# Edits to a nanobody against Cas2, one step at a time

The target is the CRISPR-associated endoribonuclease Cas2 from a Candidatus Competibacteraceae bacterium, and the binder is a nanobody.

Target sequence: MRRLWAVCYDIVDDGRRRHVANTLEDHGERVQESVFECYLDAAMLAELRSRLVDLIDIHEDTVRWYPLCSWCTKRVVWAGSVGGTDDPPYFIV

Starting nanobody, the first working design: QVQLVESGGGLVQPGGSLRLSCAASGIGFIPDLMGWYRQAPGKQRELVARSLSSGSIKYADSVKGRFTISRDNDKSTVYLQMNSLKPEDTAVYYCNIVYFNSRTGSLEGSWGQGTQVTVSS

Modelled complex:
Amino acid sequence: MRRLWAVCYDIVDDGRRRHVANTLEDHGERVQESVFECYLDAAMLAELRSRLVDLIDIHEDTVRWYPLCSWCTKRVVWAGSVGGTDDPPYFIV
Amino acid sequence: QVQLVESGGGLVQPGGSLRLSCAASGIGFIPDLMGWYRQAPGKQRELVARSLSSGSIKYADSVKGRFTISRDNDKSTVYLQMNSLKPEDTAVYYCNIVYFNSRTGSLEGSWGQGTQVTVSS
């Protein structure tokens, strides 16, 4: 069963950062400079983690995965012109 | 808190064997990566072997056929069997793990303190 994940990263080296971003583009869409939204099931998540552990420097870099439940997904709010509408389809509760 | 305990290093003659082990404590799940790196004097730390939880294994070209990595997920322990040791294998060997912490939602890593392996006659 697939679920929406927010994948956030802070990668120190420019080269590693590019490789991480390119990898995430295969799995989802960039929604902020260092944030992707990826629709993943358990196997896809494990594959993505496997690719990223080989790319990052665990001493310097961080990667965080936030699972979004269907309730939480309906409460995501955005502003501005990037990736959304001016009138979001739901409210923060 | 994650703690790594390395053992098995020492002095050995060329052609000899050593088995390194690294036990990780303080984690309640299977690490995404367990591996061994080494650093010889005047050189940068380099990958020797690593094992992913997927079953994928990678060796440095210089140790293929001589070294074998294995892991015991029940004990959160990784092993490095080093056979046919050569003087150029002399280095400090470091255990490394990478794991996903579901409480923080992040990949986290830890390094051991290192164990000296010396191959000399």
């Amino acid at each position: 069963m697939r679920r929406l994940w927010a994948v956030c990263y802070d990668i120190v080296d420019d080269g590693r950062r590019r490789h991480v971003a390119n990898t995430l583009e295969d799995h989802g869409e960039r929604v902020q400079e260092s944030v992707f939204e990826c629709y993943l099931d358990a196997a896809m998540l494990a594959e993505l983690r496997s690719r990223l552990v080989d790319l990052i420097d665990i001493h310097e870099d961080t990667v965080r995965w936030y699972p979004l439940c269907s309730w939480c997904t309906k409460r995501v709010v955005w502003a501005g012109s990037v990736g959304g509408t001016d009138d979001p389809p739901y409210f923060i509760v | 808190q994650v703690q790594l305990v390395e053992s098995g290093g020492g002095l050995v003659q060329p052609g000899g064997s050593l088995r390194l082990s690294c036990a990780a404590s303080g984690i309640g799940f299977i690490p995404d990566l367990m591996g061994w790196y080494r650093q010889a004097p005047g050189k940068q730390r380099e990958l020797v072997a690593r094992s992913l939880s997927s079953g994928s294994i990678k060796y440095a070209d210089s140790v293929k056929g001589r070294f074998t990595i294995s892991r015991d997920n029940d004990k959160s322990t990784v092993y490095l069997q080093m056979n046919s040791l050569k003087p150029e294998d002399t280095a400090v060997y470091y255990c490394n793990i990478v794991y996903f912490n579901s409480r923080t939602g992040s990949l986290e890593g830890s390094w051991g303190q290192g164990t000296q392996v010396t191959v000399s006659s």

Every structure and every outcome below is computed, not measured in a laboratory. Residues are numbered sequentially along each chain as shown.

1. If Phe100→Glu/Arg103→Asp/Ser106→Val went into the binder, would the complex with the target be more or less stable? All three positions lie in CDR3. The replacements trade an aromatic ring for an acid, a positive charge for a negative one, and a small polar side chain for a nonpolar one. The working design has no dependable predicted placement on Cas2, so what the old residues touch cannot be said. The prediction is less stable, and the working design stays as it was. The variant has no reliable placement either, so the contacts cannot explain the drop or show which replacement matters.

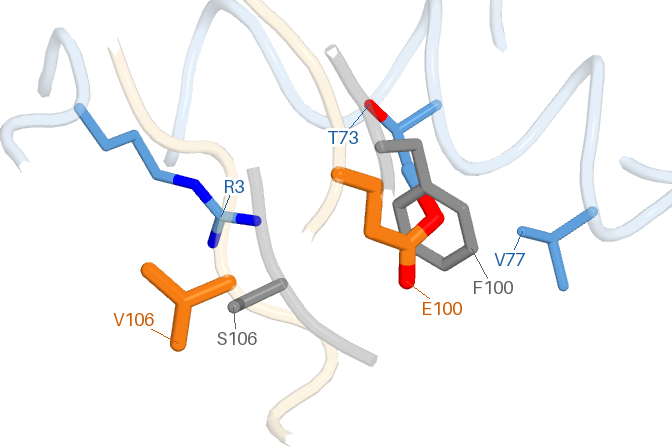
Close-up of Phe100→Glu and Ser106→Val, with old side chains gray, new ones orange and target residues Arg3, Thr73 and Val77 blue, the old binder being laid onto the new pose. The close-ups each come from a single predicted structure, whose polar contacts are dashed; the text counts only contacts that most of the models share.

2. Is the Ser54→Gly variant a stronger binder? Ser54 sits in CDR2 of the binder, and the replacement removes its small polar side chain, leaving only hydrogen. Its partners on the target, if any, are unknown, because the working design still lacks a trustworthy pose. No, it is predicted to bind about as well, and the working design is kept. The variant's pose is equally uncertain, so this says little about whether the serine hydroxyl is useful.

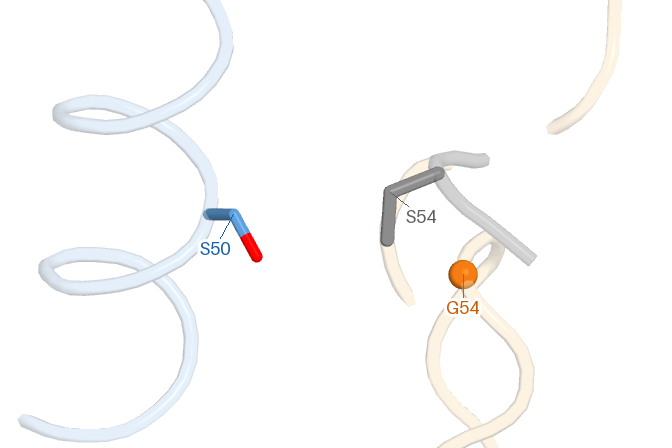
Close-up of Ser54→Gly, with target residue Ser50 drawn.

3. Predict the outcome of Phe100→Met on complex formation with the target. This CDR3 position returns alone, with a flexible, nonpolar side chain in place of the aromatic ring. The old residue's contacts remain unresolved. Complex formation is predicted to be essentially unaffected, and the working design does not change. No reliable contacts appear for methionine. One cautious reading is that both side chains are large and nonpolar, so the swap changes little.

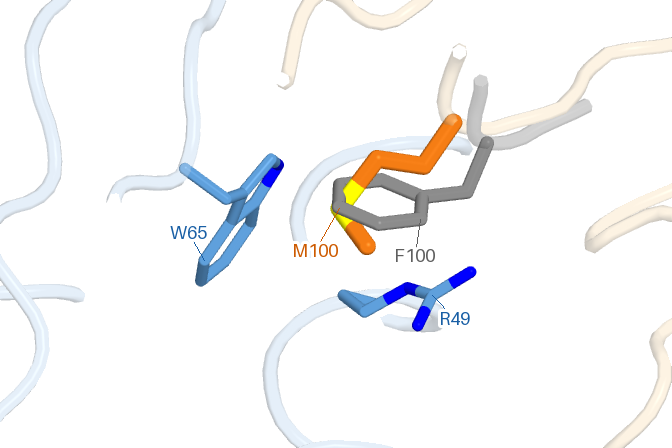
Close-up of Phe100→Met, with target residues Arg49 and Trp65 drawn.

4. Rate Ser54→Glu/Thr104→Ile/Gly109→His: helps, hurts, or neutral? The first position is in CDR2 and the other two are in CDR3. A small polar residue becomes a longer acid, a polar threonine becomes nonpolar, and a glycine gains a bulky ring. None of the old residues has a contact that can be trusted. The prediction is that this hurts, and the variant is set aside. It gains no confident interface, and with three changes at once the loss cannot be assigned to any one of them.

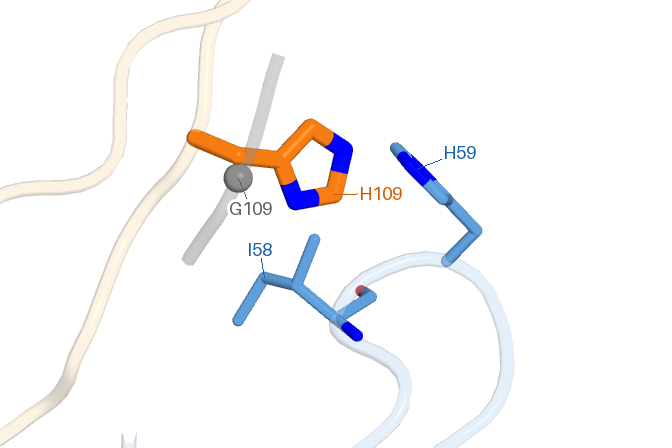
Close-up of Gly109→His, with target residues Ile58 and His59 drawn.

5. If Asp32→Ser/Leu107→Tyr/Glu108→Met went into the binder, would the complex be more or less stable? Asp32 is in CDR1, while Leu107 and Glu108 are in CDR3. Two acids disappear, and a nonpolar leucine becomes a larger aromatic residue carrying a hydroxyl. The old contacts are still undefined. Less stable, according to the prediction, so the working design stands. Losing two negative charges may contribute, but no contact in either model confirms it.

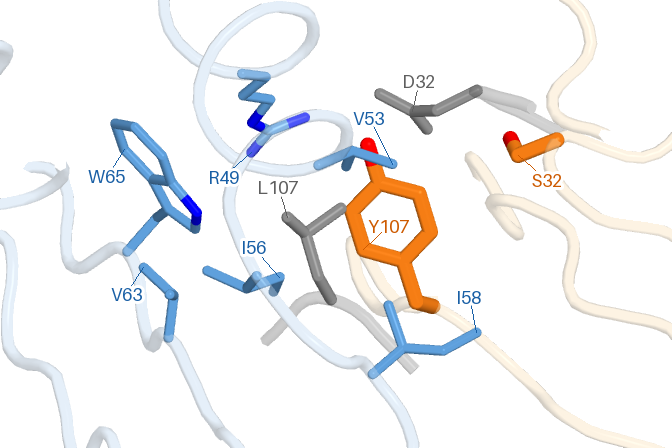
Close-up of Leu107→Tyr and Asp32→Ser, with target residues Arg49, Val53, Ile56, Ile58, Val63 and Trp65 drawn.

6. Is the Phe100→Pro/Gly105→Ala/Ser106→Asn variant a stronger binder? All three replacements fall in CDR3. Proline is smaller and more rigid than phenylalanine, alanine adds one methyl group to glycine, and asparagine is a larger polar residue than serine. As before, the working design offers no dependable contacts to compare. No, it is predicted to be a weaker binder, and it is not carried forward. Proline restricts the backbone, which could disturb the loop, but the other two changes could equally be involved.

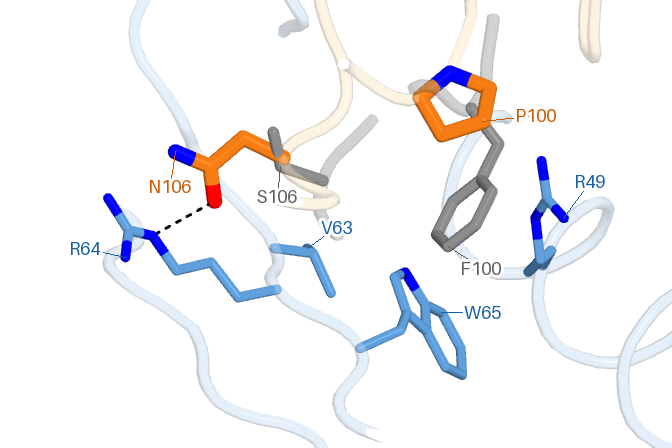
Close-up of Ser106→Asn and Phe100→Pro, with target residues Arg49, Val63, Arg64 and Trp65 drawn.

7. Predict the outcome of Val98→Ile/Gly105→Leu/Gly109→Ala on complex formation. All three CDR3 positions gain nonpolar bulk: a little at 98, much more at 105, and a single methyl at 109. What the old residues touch is still unknown. Complex formation is predicted to be favoured, and this variant becomes the working design. It now has a confident interface. Ile98 rests against the target's Val53 and Ile58, Leu105 lies against Tyr66 and shares a backbone-to-backbone hydrogen bond with Trp65, and Ala109 meets Ile58. The added nonpolar surface probably suits these target residues, though the three contributions cannot be separated.

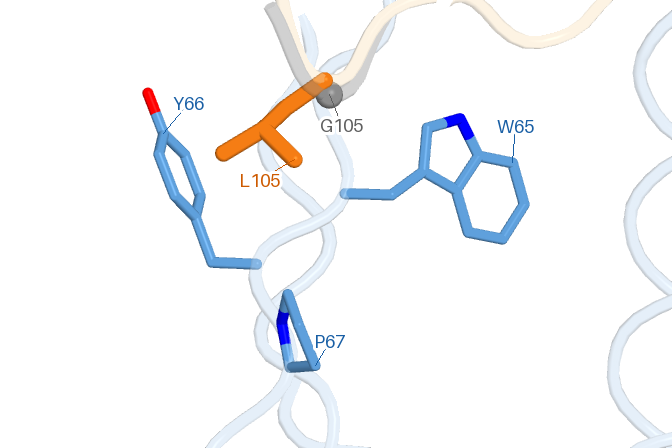
Close-up of Gly105→Leu, with target residues Trp65, Tyr66 and Pro67 drawn.

8. Rate Asp32→Asn/Arg50→Ile/Phe100→Tyr: helps, hurts, or neutral? In the working design, Asp32 in CDR1 forms a salt bridge with the target's Arg49. Arg50 in CDR2 forms another with the target's Asp54, and Phe100 in CDR3 packs against Arg49 and Trp65. The replacements remove both binder charges and add a hydroxyl to the ring. The prediction is that this hurts badly, and the working design is retained. The confident interface disappears. Losing two charge pairs is a likely cause, although the tyrosine's share is unknown.

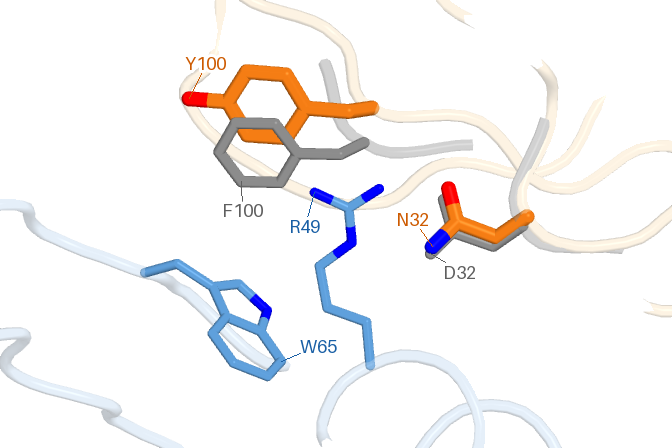
Close-up of Phe100→Tyr and Asp32→Asn, with the variant laid onto the earlier design's pose and target residues Arg49 and Trp65 drawn.

9. If Arg50→Asn/Leu105→Val/Leu107→Trp went into the binder, would the complex be more or less stable? Arg50 pairs with the target's Asp54. Leu105 covers Tyr66 and has its backbone bond to Trp65, while Leu107 makes only light contact with Ile56, Ile58, Val63 and Trp65. The new residues are neutral at 50, smaller at 105 and much larger at 107. Less stable, the model predicts, and the working design remains. No trustworthy pose survives. Asparagine cannot replace arginine's charge, which may be part of the reason, but the two CDR3 changes are not ruled out.

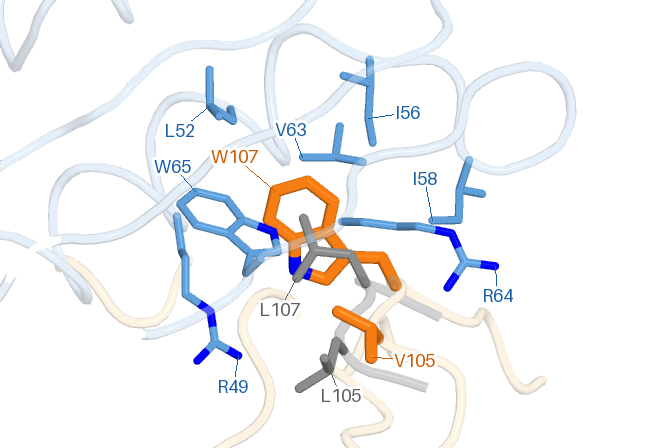
Close-up of Leu107→Trp and Leu105→Val, with target residues Arg49, Leu52, Ile56, Ile58, Val63, Arg64 and Trp65 drawn.

10. Is the Leu52→Arg/Thr104→Glu variant a stronger binder? Leu52, in CDR2, packs against the target's Ser50. Thr104, in CDR3, uses its backbone to hydrogen-bond with the target's Arg64. One replacement introduces a positive charge and the other a negative one. No, it is predicted to be a much weaker binder, and the working design is unchanged. The interface is no longer resolved with confidence. Putting a charge where a nonpolar leucine sat may be costly, but the effect of Glu104 cannot be separated from it.

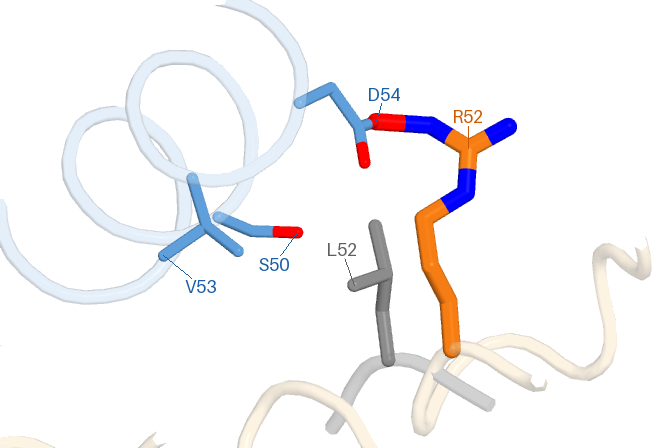
Close-up of Leu52→Arg, with target residues Ser50, Val53 and Asp54 drawn.

11. Predict the outcome of Leu107→Phe on complex formation. Here the replacement comes alone. In the working design, Leu107 only grazes the target's Ile56, Ile58, Val63 and Trp65, and phenylalanine offers a larger, aromatic, still nonpolar side chain. Complex formation is predicted to be favoured, and the variant becomes the working design. Phe107 now packs against Arg49, Leu52, Val53, Ile56, Val63 and Trp65. The gain fits a larger nonpolar side chain covering more of a largely nonpolar patch.

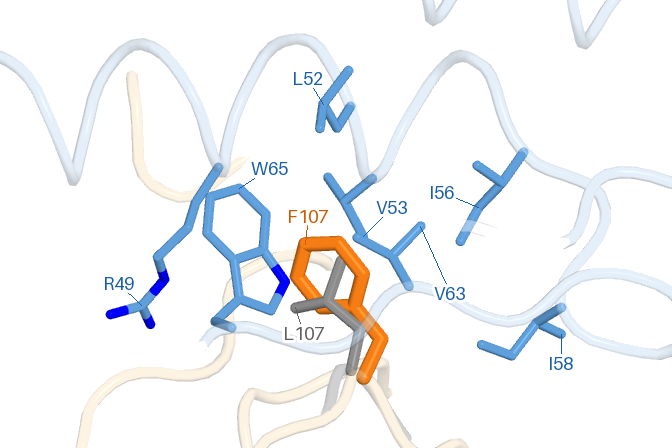
Close-up of Leu107→Phe, with target residues Arg49, Leu52, Val53, Ile56, Ile58, Val63 and Trp65 drawn.

12. Rate Asp32→Gly: helps, hurts, or neutral? This CDR1 residue forms a salt bridge with the target's Arg49 and also packs against Val53. Glycine has neither the charge nor a side chain to make such contacts. The prediction is that it hurts severely, so Asp32 stays in the working design. The variant has no confident placement on the target. Because nothing else changes, the loss can be tied to this position, most likely through the missing acid.

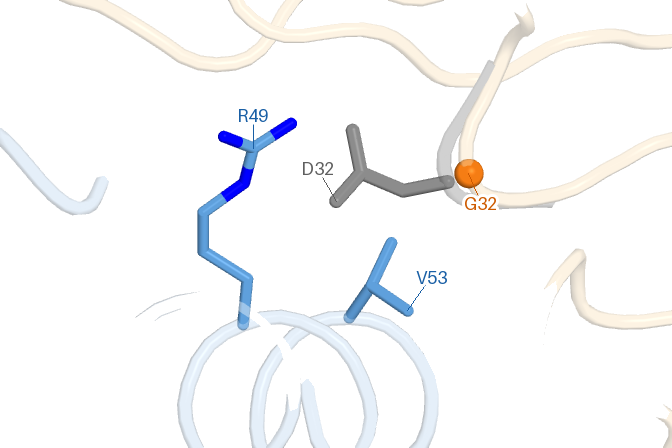
Close-up of Asp32→Gly, with the variant laid onto the earlier design's pose and target residues Arg49 and Val53 drawn.

13. If Asp32→Ser/Phe100→Tyr/Leu105→Phe went into the binder, would the complex be more or less stable? Asp32 holds Arg49 and touches Val53, Phe100 packs against Arg49 and Trp65, and Leu105 covers Tyr66 while its backbone bonds to that of Trp65. The replacements remove a charge, add a hydroxyl to one ring, and put a bulkier ring in leucine's place. Far less stable, by prediction, and the working design holds. The pose can no longer be trusted. Loss of the acid is again a plausible contributor, while the two aromatic replacements remain untested on their own here.

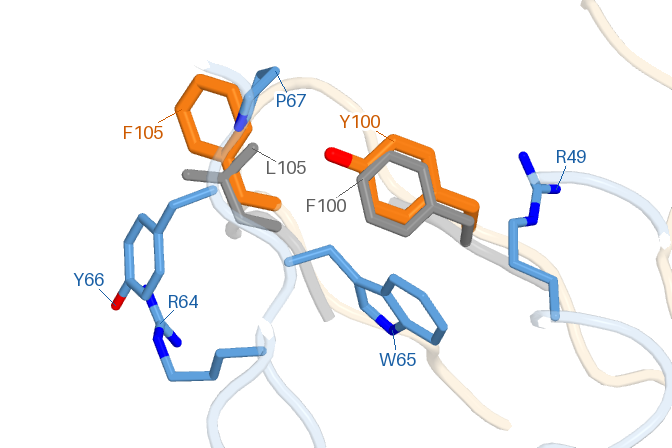
Close-up of Leu105→Phe and Phe100→Tyr, with the variant laid onto the earlier design's pose and target residues Arg49, Arg64, Trp65, Tyr66 and Pro67 drawn.

14. Is the Phe100→Met/Asn101→Asp variant a stronger binder? Both positions are in CDR3. Phe100 lies against the target's Arg49 and Trp65, whereas Asn101 has no lasting contact with the target. One replacement exchanges an aromatic side chain for a flexible nonpolar one, and the other turns a neutral amide into an acid. Yes, it is predicted to be much stronger, and it becomes the working design. Met100 keeps the same two neighbours, and Asp101 still has no steady partner. Elsewhere, Asp32 now also packs against Arg49, and Phe107 gains a backbone-to-backbone hydrogen bond with Val63. These modest changes do not fully explain so large a gain, and neither replacement can claim it alone.

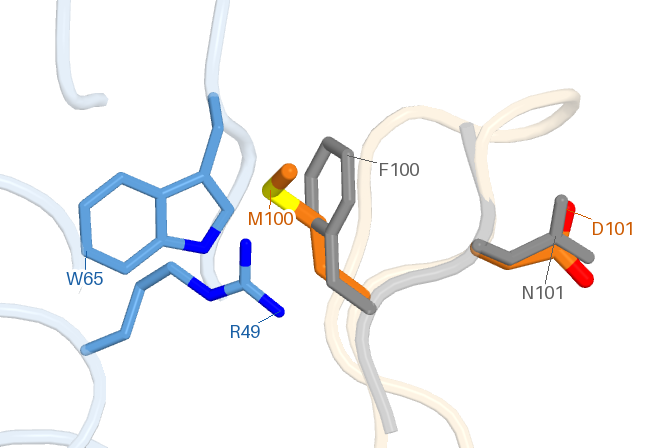
Close-up of Phe100→Met and Asn101→Asp, with target residues Arg49 and Trp65 drawn.

15. Predict the outcome of Asp32→Glu/Leu105→Phe/Phe107→Leu on complex formation. Asp32 pairs with Arg49 and packs against it and Val53. Leu105 covers Tyr66 and bonds through its backbone to Trp65. Phe107 spans Arg49, Leu52, Val53, Ile56, Val63 and Trp65, with its backbone bonded to Val63. The first replacement keeps the charge on a longer side chain, and the other two exchange leucine and phenylalanine between positions. Complex formation is predicted to be strongly disfavoured, and the working design is kept. No reliable interface remains. Differences in side-chain size may matter here, since charge and nonpolar character are all preserved.

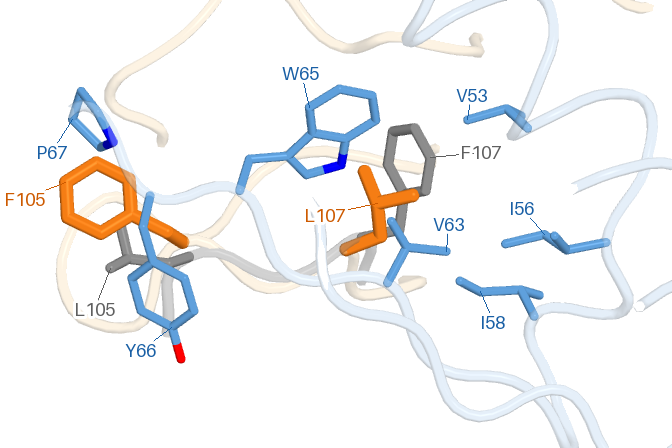
Close-up of Phe107→Leu and Leu105→Phe, with target residues Val53, Ile56, Ile58, Val63, Trp65, Tyr66 and Pro67 drawn.

16. Rate Asp32→Leu/Leu105→Gln: helps, hurts, or neutral? Asp32 still carries the salt bridge to the target's Arg49, and Leu105 still lies on Tyr66 with its backbone bond to Trp65. One replacement makes a charged position nonpolar, and the other makes a nonpolar position polar. The prediction is that this hurts greatly, and the working design does not move. The confident pose is gone. Each replacement reverses the polarity its position had, a likely source of trouble, but their separate costs are unknown.

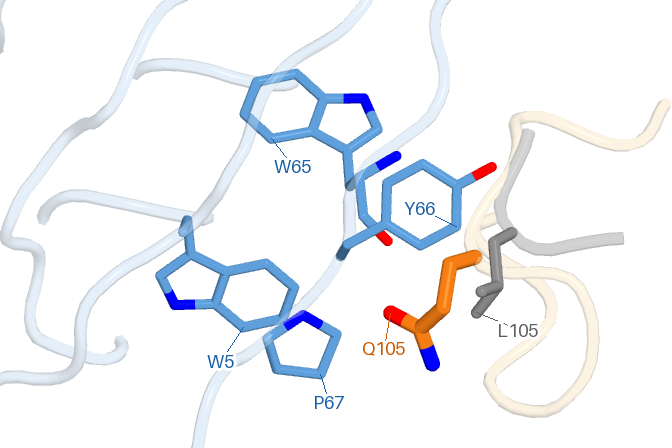
Close-up of Leu105→Gln, with target residues Trp5, Trp65, Tyr66 and Pro67 drawn.

17. If Ser54→Asp/Ile98→Phe/Phe107→Glu went into the binder, would the complex be more or less stable? Ser54 hydrogen-bonds to the target's Ser50, Ile98 packs against Val53 and Ile58, and Phe107 covers its broad, mostly nonpolar patch. The replacements bring in two acids and one larger ring. Much less stable, the model predicts, and the working design is again retained. The variant finds no dependable placement. An acid at 107 is poorly matched to nonpolar neighbours, which probably contributes, though the other two changes may add to the loss.

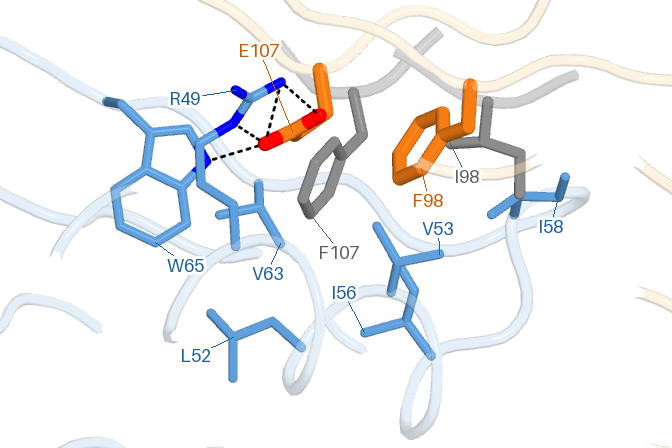
Close-up of Phe107→Glu and Ile98→Phe, with target residues Arg49, Leu52, Val53, Ile56, Ile58, Val63 and Trp65 drawn.

The best design overall is the one from step 14. It differs from the starting nanobody by Val98→Ile, Phe100→Met, Asn101→Asp, Gly105→Leu, Leu107→Phe and Gly109→Ala, and it is predicted to bind far better.

Final nanobody: QVQLVESGGGLVQPGGSLRLSCAASGIGFIPDLMGWYRQAPGKQRELVARSLSSGSIKYADSVKGRFTISRDNDKSTVYLQMNSLKPEDTAVYYCNIIYMDSRTLSFEASWGQGTQVTVSS

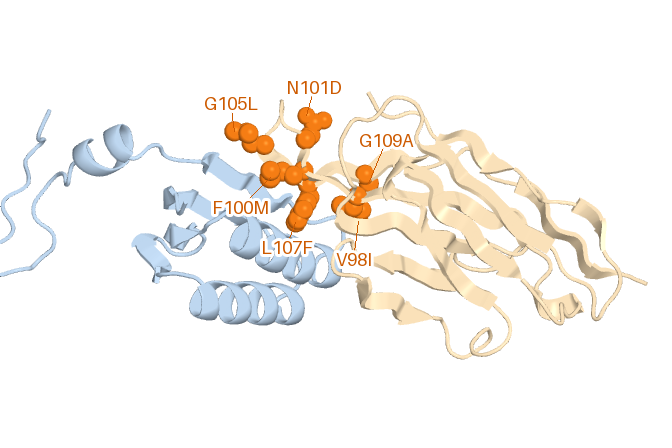
The whole final complex, with the target pale blue, the binder pale orange, and the side chains that differ from the start shown as orange spheres.

What does this target want from a binder? The predictions favor nonpolar CDR3 side chains against Val53, Ile56, Ile58, Val63, Trp65 and Tyr66, together with charges that answer the target's Arg49 and Asp54.

The clearest charged position is 32. Aspartate pairs with Arg49, and glycine alone is predicted to cost a great deal. Asparagine, serine, leucine and even glutamate also appear in losing variants, but always with other changes. At 50, arginine pairs with Asp54, and the variants with isoleucine or asparagine both fare worse, again in company.

In CDR3, position 107 favors phenylalanine, whose advantage over leucine is shown on its own. Tyrosine, tryptophan and glutamate there occur only in losing combinations. Leucine at 105 and isoleucine at 98 have good nonpolar contacts, and the alternatives tried after they arrived did not help, though none was tested alone. Small alanine fits at 109. Methionine works at 100: alone it is neutral in the starting design, and it later forms part of the largest gain, shared with Asp101, whose own role is unexplained.

The remaining advice is more tentative. Leucine at 52 is worth keeping nonpolar. Serine at 54 can bond to Ser50, yet glycine made little difference in the starting design, while acids there appear only in losing groups. Thr104 contributes through its backbone, so its side chain's importance is unclear.

Above all, the predictions advise against removing the acid at 32, and they give reason for caution about placing charged or polar groups where the binder meets nonpolar target residues.